Mutating a nanobody against a Citricoccus HtaA domain-containing protein

The target, an HtaA domain-containing protein from Citricoccus, possibly just one domain of it: MTTTQIGLLWGVHARFRGYLERLEDGRIEVSDGALIDPDQRIFFPAMAEEPGCFAGAVHFTGHHGMLALTLARPQLMDGLLTVEDPFPDSVPGARLDVVVVRETDGTTTLTEAGADLFLGTYAPGMSFDPVTVTCGGNG

The starting binder, a nanobody of 116 residues: EVKLVESGGGLVQPGGSLRLSCAASGSTDIMAIMGWYRQTPGKQRDLVADIFRNGRTYYGDSVKGRFTISRDNTKNTVYLQMNSLKPEDTAVYYCYGVDSDFVEYWGQGTQVTVSS

Structure prediction before any mutation:
């Protein structure tokens, strides 16, 4: 019998991760229960008794601090993946829409607010990596 | 097909100035990042400066205060103004670009020689 954590598995954007991996100072780090799998996708564990809410954070840094991005405590609700709004002028508890998620296959497209997280390097409507909600046994 | 075309290299005396330019042709999109690396013989390429589509810039420590990077998004072109040049700035300068899908492109390089 195997115990498997339920969670959100998301690579964010494979080419973005690859770019960071090639930088001398590129870092992809996780906290608060998130994990990086062998294929470099980020696993965000499900929060108990809160459907569609996930714990954990991923931090992308590089280019001597010019690339600095945090995706924390994602929520997947009604085809929309949101994170805690990391911008300094946000109100406490604010969410930022990152990608629209197609329910049938998990494919994603970047929102306008999500593009701001990537500092203007991406346009709204661009495809990002698909999301998967993993099913597992008891915790 | 995306091509990066560099110009502006050459020979200059210490303390002199050069301006490099690099145009990205064949792209339907404005490059997300454009910039410059340089390489001296026997060494790895070093990041000199880069500039994001939104105008944010980074400079390597050895060139801060002396070099200025800028871009013209309507021409998909990056410029490097190099002032107060030193012999240690002698290198092949490579333009690079990163598109909106984070695919990297490299120019063929232009020689900059600072000789007393």
């Amino acid at each position: 019998m195997t115990t498997t954590q339920i969670g959100l598995l998301w690579g964010v954007h494979a080419r973005f991760r690859g770019y960071l991996e090639r930088l001398e100072d590129g870092r992809i780090e996780v906290s608060d229960g998130a994990l990086i799998d062998p294929d470099q996708r980020i696993f965000f564990p499900a929060m108990a008794e809160e459907p569609g809410c996930f714990a954990g954070a991923v931090h992308f840094t590089g280019h001597h601090g010019m690339l600095a991005l945090t995706l924390a405590r994602p929520q997947l609700m009604d085809g929309l993946l949101t994170v805690e709004d990391p911008f300094p002028d946000s109100v406490p508890g604010a969410r930022l829409d990152v990608v629209v998620v197609r329910e049938t296959d998990g494919t994603t497209t970047l929102t306008e607010a999500g593009a701001d997280l990537f500092l203007g390097t991406y346009a709204p409507g661009m495809s990002f990596d698909p999301v998967t909600v993993t099913c597992g046994g008891n915790g | 097909e995306v091509k990066l075309v560099e110009s502006g290299g050459g020979l200059v005396q210490p303390g002199g100035s050069l301006r490099l330019s690099c145009a990205a042709s064949g792209s339907t999109d404005i490059m997300a990042i454009m910039g410059w690396y340089r390489q001296t013989p026997g060494k790895q390429r070093d990041l000199v400066a880069d500039i994001f589509r939104n105008g944010r810039t980074y400079y390597g420590d050895s060139v801060k205060g002396r070099f200025t990077i800028s871009r013209d998004n309507t021409k998909n072109t990056v410029y490097l103004q190099m002032n107060s040049l030193k012999p240690e700035d002698t290198a092949v300068y490579y333009c690079y670009g990163v598109d909106s899908d984070f695919v990297e492109y490299w120019g063929q390089g232009t020689q900059v020689t600072v000789s007393s």

The site comprises the target's helical R15, F16, Y19 and R22, strand residue L67, and loops that include H13, L23, H63 to M66, F118, L119 and T121. Nothing here is measured: all structures and binding effects are computational predictions. Numbering runs sequentially along each chain and follows no antibody scheme. Mutations are always in the binder, and each variant is compared with its parent sequence, the best design up to that point.

What is the expected binding outcome of Y96->I? This CDR3 tyrosine only grazes target Y19 and H63.

Result: Probably diminished binding, so the parent sequence stays. No reliable pose emerges. Such light contacts hardly explain the loss, though the ring may help support CDR3.

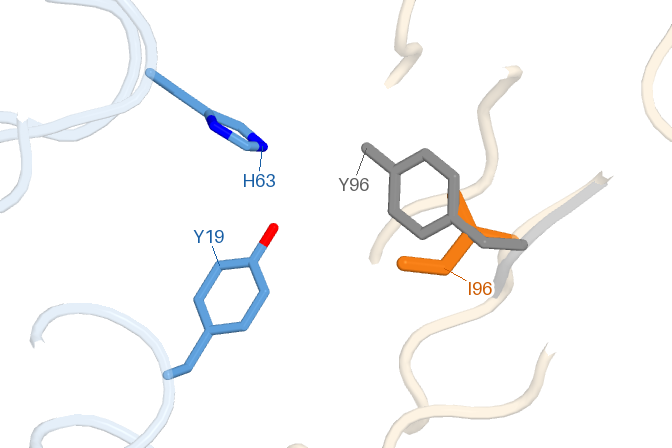
Y96->I overlaid on the parent pose near target Y19 and H63, with the old side chain gray, the new one orange and target residues blue. Throughout, dashed lines are the polar contacts of just the one model drawn; a bond that most other predictions lack is treated as absent in the text.

Would F102->P be predicted to make binding worse or better? F102, in CDR3, rests against target R15, F16, Y19, T121 and Y122.

Result: Worse, and it is dropped. The binder has no dependable placement. Proline removes a broad aromatic surface and constrains the backbone, and either could unsettle the loop.

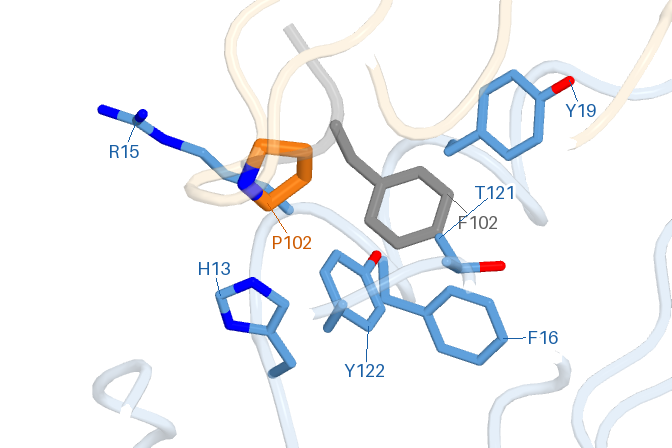
F102->P with target H13, R15, F16, Y19, T121 and Y122.

In predicted binding, is R56->S with Y58->G an improvement or a regression? In CDR2, R56 lies against target M66 and hydrogen-bonds to its backbone, while Y58 hydrogen-bonds to target H64 and packs against H64 and M66.

Result: Neither; it performs about on par, and the parent sequence stays. S56 still meets M66, G58 only brushes H64, and binder F52 loses contact with target L67. The lost hydrogen bonds seem to contribute little overall.

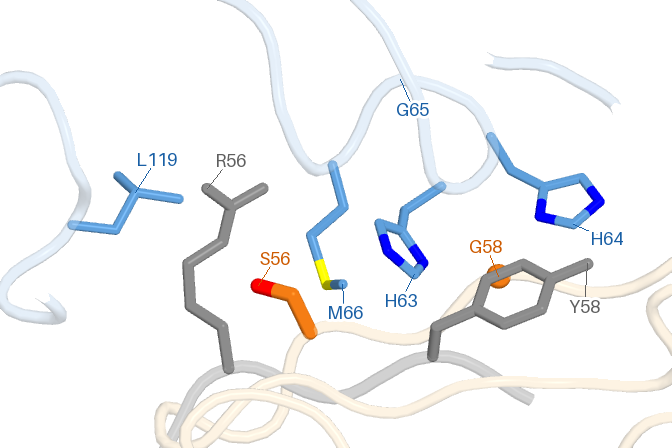
R56->S and Y58->G beside target H63 to M66 and L119.

What is the expected outcome of F102->W? The phenylalanine sits among target R15, F16, Y19, T121 and Y122.

Result: Probably improved binding, and this becomes the parent sequence. W102 keeps that packing apart from T121, reaches target L67 and hydrogen-bonds to Y122. The larger indole likely fills this mostly aromatic pocket more fully, while adding a hydrogen-bond donor.

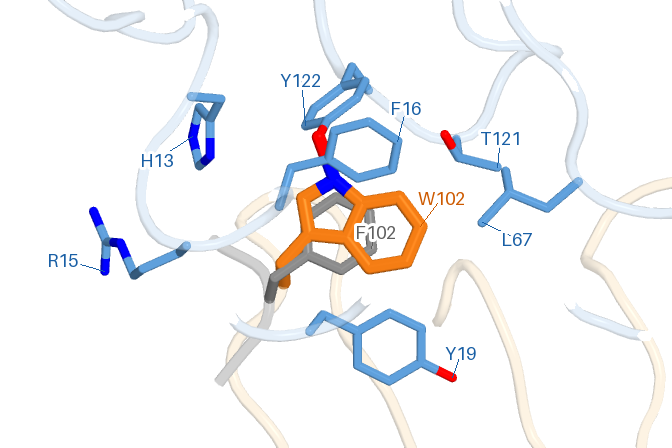
F102->W among target R15, F16, Y19, L67, T121 and Y122.

Would W102->V make the modelled binding worse or better? The tryptophan contacts target R15, F16, Y19, L67 and Y122, hydrogen-bonding to the last.

Result: Much worse, so W102 stays. The complex cannot be modelled with confidence. Valine is hydrophobic too, but presumably far too short to span the pocket.

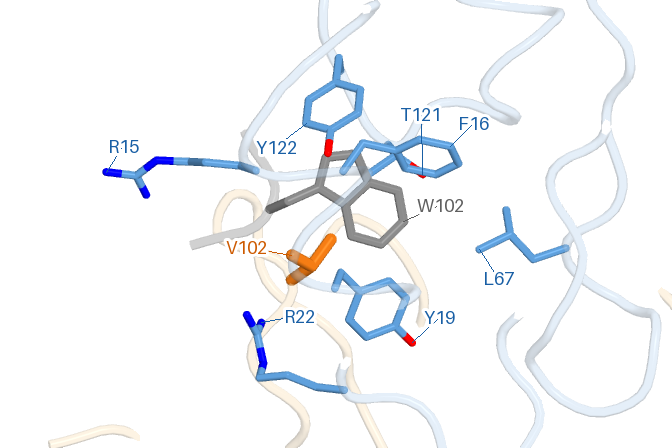
W102->V with target R15, F16, Y19, R22, L67, T121 and Y122.

Is R53->N with E104->Y a predicted improvement or regression? R53, in CDR2, hydrogen-bonds to the backbone of target G120 and leans on T121. E104, in CDR3, lies against target Y19 and forms a salt bridge with R22.

Result: A regression, and neither mutation is kept. There is no trustworthy pose. Tyrosine cannot supply the negative charge that pairs with R22, a plausible cause, but N53 may share the blame.

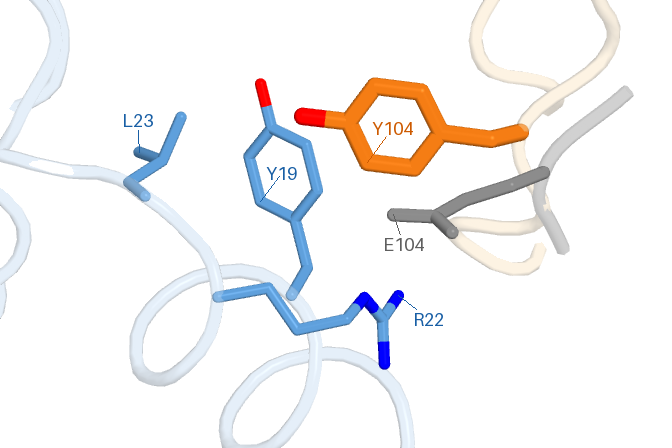
E104->Y near target Y19, R22 and L23.

What binding outcome is expected from Y96->L with S100->Y? Y96 now packs against target Y19, and S100, also in CDR3, skims target T121, Y122 and M126.

Result: Probably diminished binding, so both are discarded. The pose is uncertain. Another aliphatic replacement at 96 accompanies a loss, hinting that the tyrosine matters, although a bulky ring at 100 could also crowd the interface.

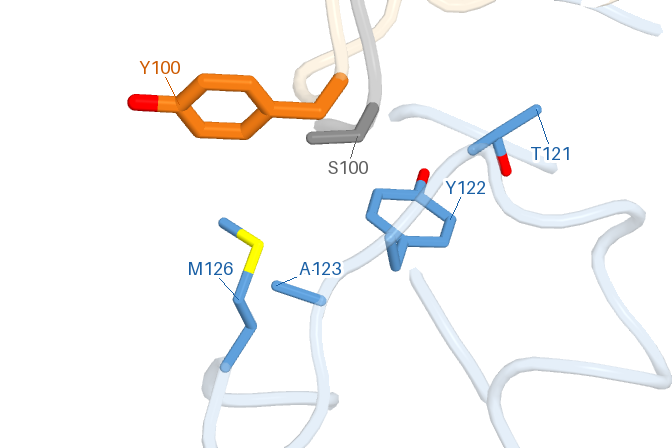
S100->Y beside target T121, Y122, A123 and M126.

Would D50->S with E104->Y be computed to bind worse or better? D50, in CDR2, hydrogen-bonds to target H63, and E104 meets target Y19 and R22.

Result: Much worse, leaving the parent sequence unchanged. No convincing pose is found. The variant removes acidic partners from both sides of the site. Its drop exceeds that of the earlier E104->Y pair, which suggests a role for D50 without isolating it.

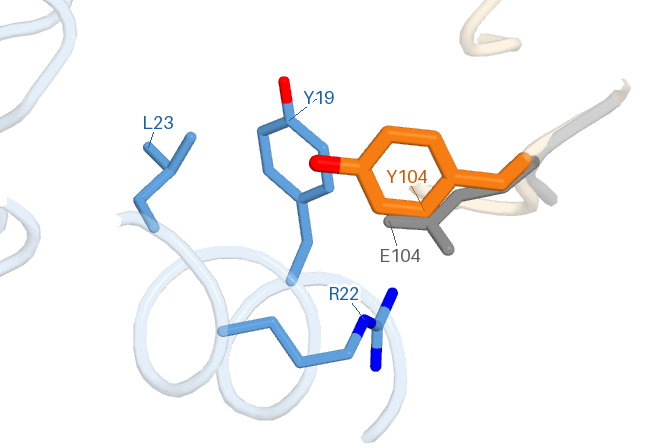
E104->Y overlaid on the parent pose near target Y19, R22 and L23.

For modelled binding, is I33->E with Y58->D an improvement or a regression? I33, in CDR1, packs against target H63, and Y58 against target H64.

Result: A regression, and it is set aside. The binder's position is unresolved. Since glycine at 58 was tolerated alongside S56, losing that ring seems an insufficient explanation. New negative charges near D50, or the loss of I33 packing, are likelier causes.

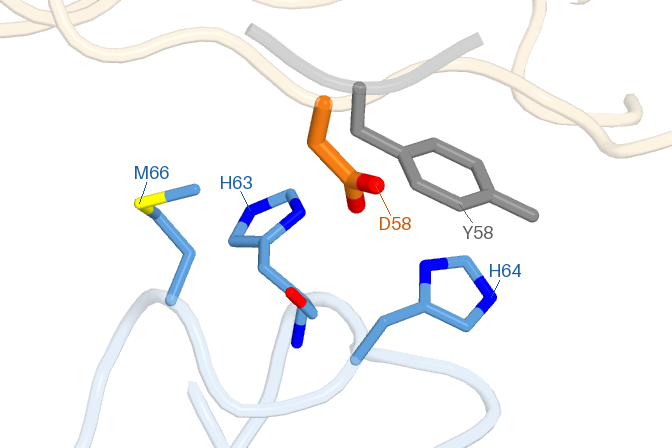
Y58->D beside target H63, H64 and M66.

What is the expected outcome of A32->L with R53->H? A32, in CDR1, touches target T121, while R53 contacts T121 and hydrogen-bonds to the target G120 backbone.

Result: Probably improved binding, and both enter the parent sequence. L32 packs against target L119 as well as T121, whereas H53 merely brushes L119, G120 and T121. Added hydrophobic contact may outweigh the lost hydrogen bond, though the two effects cannot be separated.

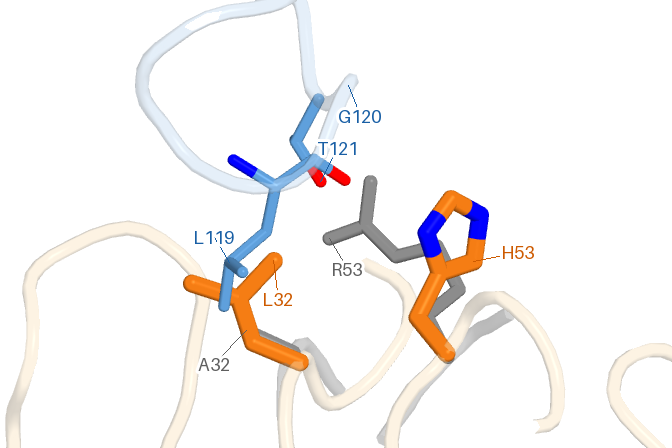
A32->L and R53->H beside target L119, G120 and T121.

Would H53->I with V103->T make predicted binding worse or better? H53 lightly touches target L119 to T121, and V103, in CDR3, grazes target R15.

Result: Better, and both are carried forward. I53 packs against T121, T103 has no persistent target contact, and binder W102 loses a contact with target L119. Isoleucine may suit the threonine's methyl group, and a polar residue may suit an exposed position 103, but neither is tested alone.

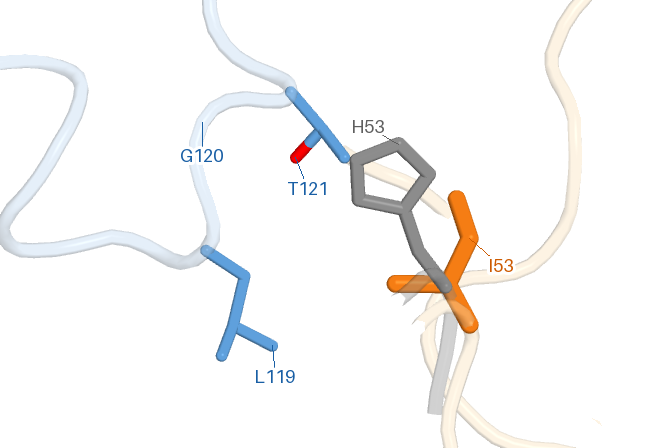
H53->I beside target L119, G120 and T121.

Is W102->Y with E104->V an improvement or a regression in computed binding? W102 packs against target R15, F16, Y19 and L67, and hydrogen-bonds to Y122 and, through its own backbone, to R22. E104 touches target Y19 and pairs with R22.

Result: A large regression, so the parent sequence stands. Y102 keeps much of the packing and the bond to R22, but misses L67 and hydrogen-bonds to target T121 in place of Y122. V104 touches Y19 without a salt bridge. The smaller ring and the missing charge may both contribute.

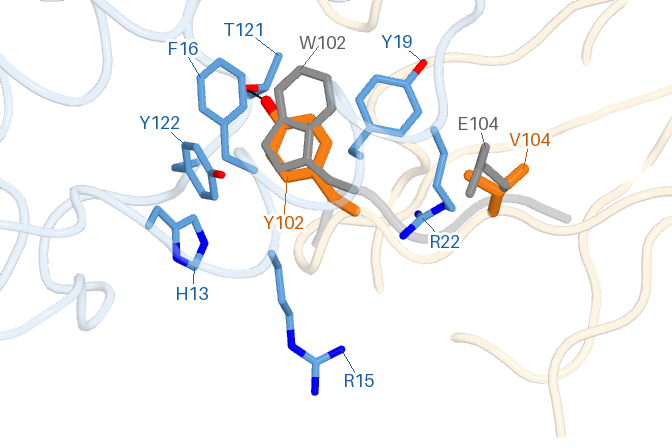
W102->Y and E104->V with target R15, F16, Y19, R22, T121 and Y122.

What is the expected binding outcome of F52->H? This CDR2 phenylalanine nestles among target H63, M66, L67 and L119.

Result: Probably greatly diminished binding, and F52 stays. H52 retains only the M66 packing and hydrogen-bonds to target T121. Binder I33 and D50 gain contact with M66 and R56 bonds to the target G65 backbone, but Y58 leaves M66 and E104 loses its salt bridge. A smaller, polar ring apparently suits this hydrophobic patch poorly and shifts the wider interface.

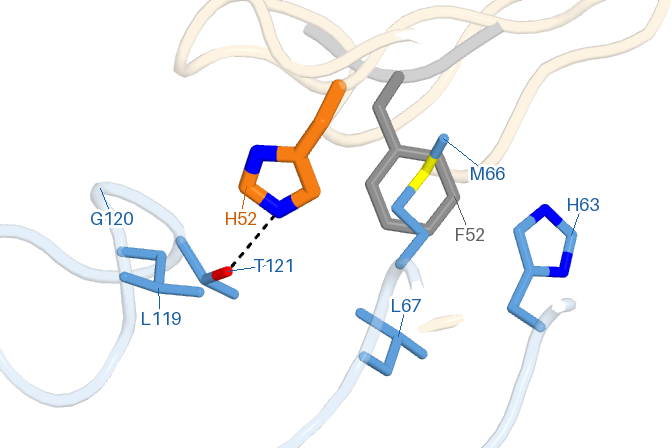
F52->H among target H63, M66, L67, L119, G120 and T121.

Would W102->F with E104->D be predicted to bind worse or better? W102 occupies the target pocket formed by R15, F16, Y19, L67 and Y122, while E104 contacts target Y19 and R22.

Result: Much worse, and neither is retained. F102 still packs in the pocket and keeps the backbone bond to R22, but loses L67 and the Y122 hydrogen bond. D104 preserves the salt bridge yet no longer reaches Y19. The drop agrees with the earlier preference for tryptophan over phenylalanine, and the shorter acid may add to it.

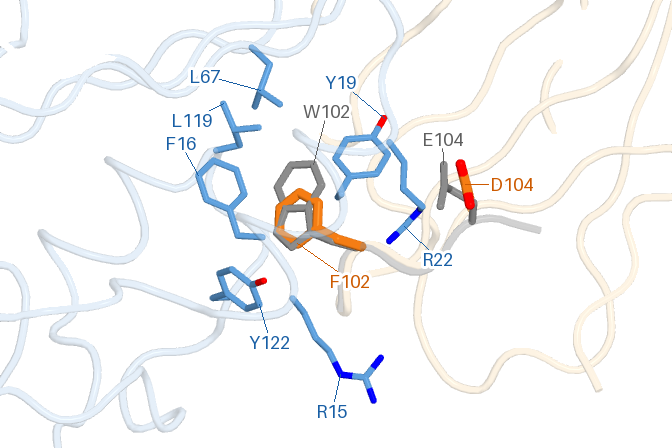
W102->F and E104->D with target R15, F16, Y19, R22, L67, L119 and Y122.

In modelled binding, is L32->M with R56->Q an improvement or a regression? L32 rests on target L119 and T121, and R56 packs against target M66 and bonds to its backbone.

Result: Neither; it is roughly level, and the parent sequence stays. M32 keeps the same partners, Q56 touches M66 without the hydrogen bond, and binder D101 stops packing against target R15. Methionine seems a fair substitute for leucine, and the arginine's bond again looks dispensable.

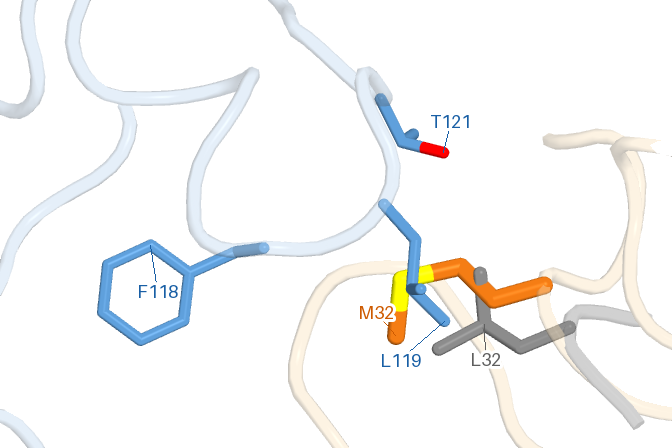
L32->M beside target F118, L119 and T121.

What outcome is expected from D101->S? This CDR3 aspartate lies against target R15 and forms a salt bridge with it.

Result: Probably improved binding, and it joins the parent sequence. S101 makes only faint contact with R15, so the contacts do not explain the gain. Perhaps serine costs less to strip of water, or lets the loop settle around neighboring W102.

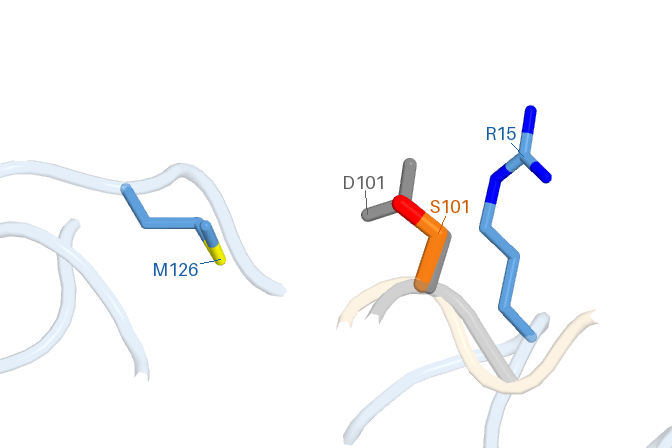
D101->S near target R15 and M126.

Would T57->A make predicted binding worse or better? T57, in CDR2, just brushes target M66.

Result: Neither appreciably better nor worse, so T57 stays. A57 brushes M66 in the same way, suggesting that this side chain contributes little.

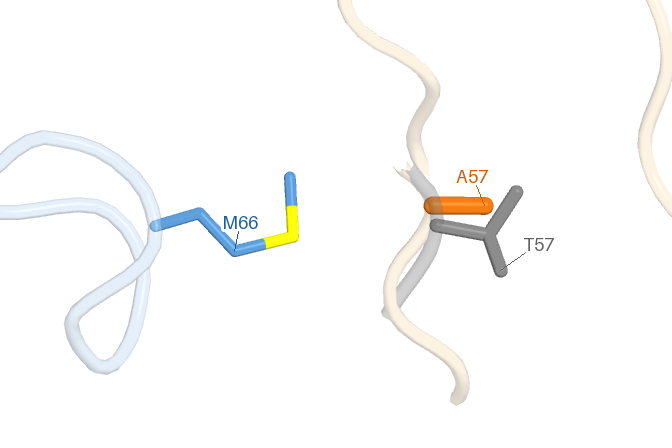
T57->A beside target M66.

The best design overall carries A32->L, R53->I, D101->S, F102->W and V103->T. It is predicted to bind far better than the starting nanobody, with a confidently modelled interface.

Its sequence: EVKLVESGGGLVQPGGSLRLSCAASGSTDIMLIMGWYRQTPGKQRDLVADIFINGRTYYGDSVKGRFTISRDNTKNTVYLQMNSLKPEDTAVYYCYGVDSSWTEYWGQGTQVTVSS

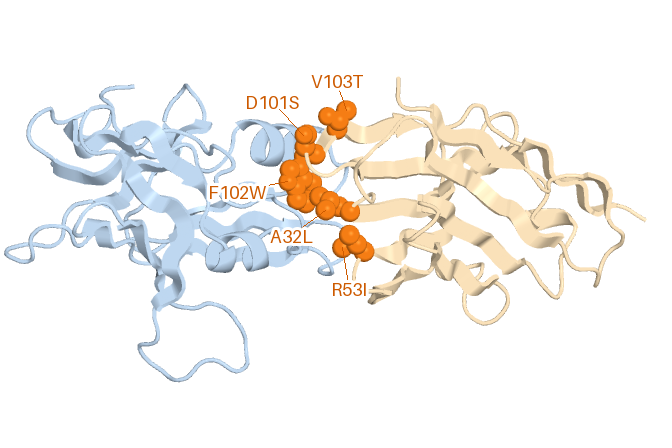
The final complex, with the target pale blue, the binder pale orange and side chains that differ from the start as orange spheres.

What does this target want from a binder? The predictions favor large hydrophobic rings at binder positions 102 and 52: tryptophan against target R15, F16, Y19 and L67, and phenylalanine against target H63, M66, L67 and L119. They also favor keeping Y96, which hydrogen-bonds to target Y19 in the final model, and a small, neutral serine at 101.

With less certainty, because these mutations come in pairs, they favor leucine or methionine at 32 against target L119, isoleucine at 33 and 53, threonine at 103, D50 facing target H63 and E104 facing target R22. Binder positions 56 to 58 appear more forgiving.

The models argue against smaller residues at 102, histidine at 52, aliphatic replacements at 96 and acids at both 33 and 58. Filling the hydrophobic pockets appears to matter more than maximizing polar contacts, since hydrogen bonds from binder positions 53, 56 and 58 and the salt bridge from 101 can each be lost in variants with no predicted penalty.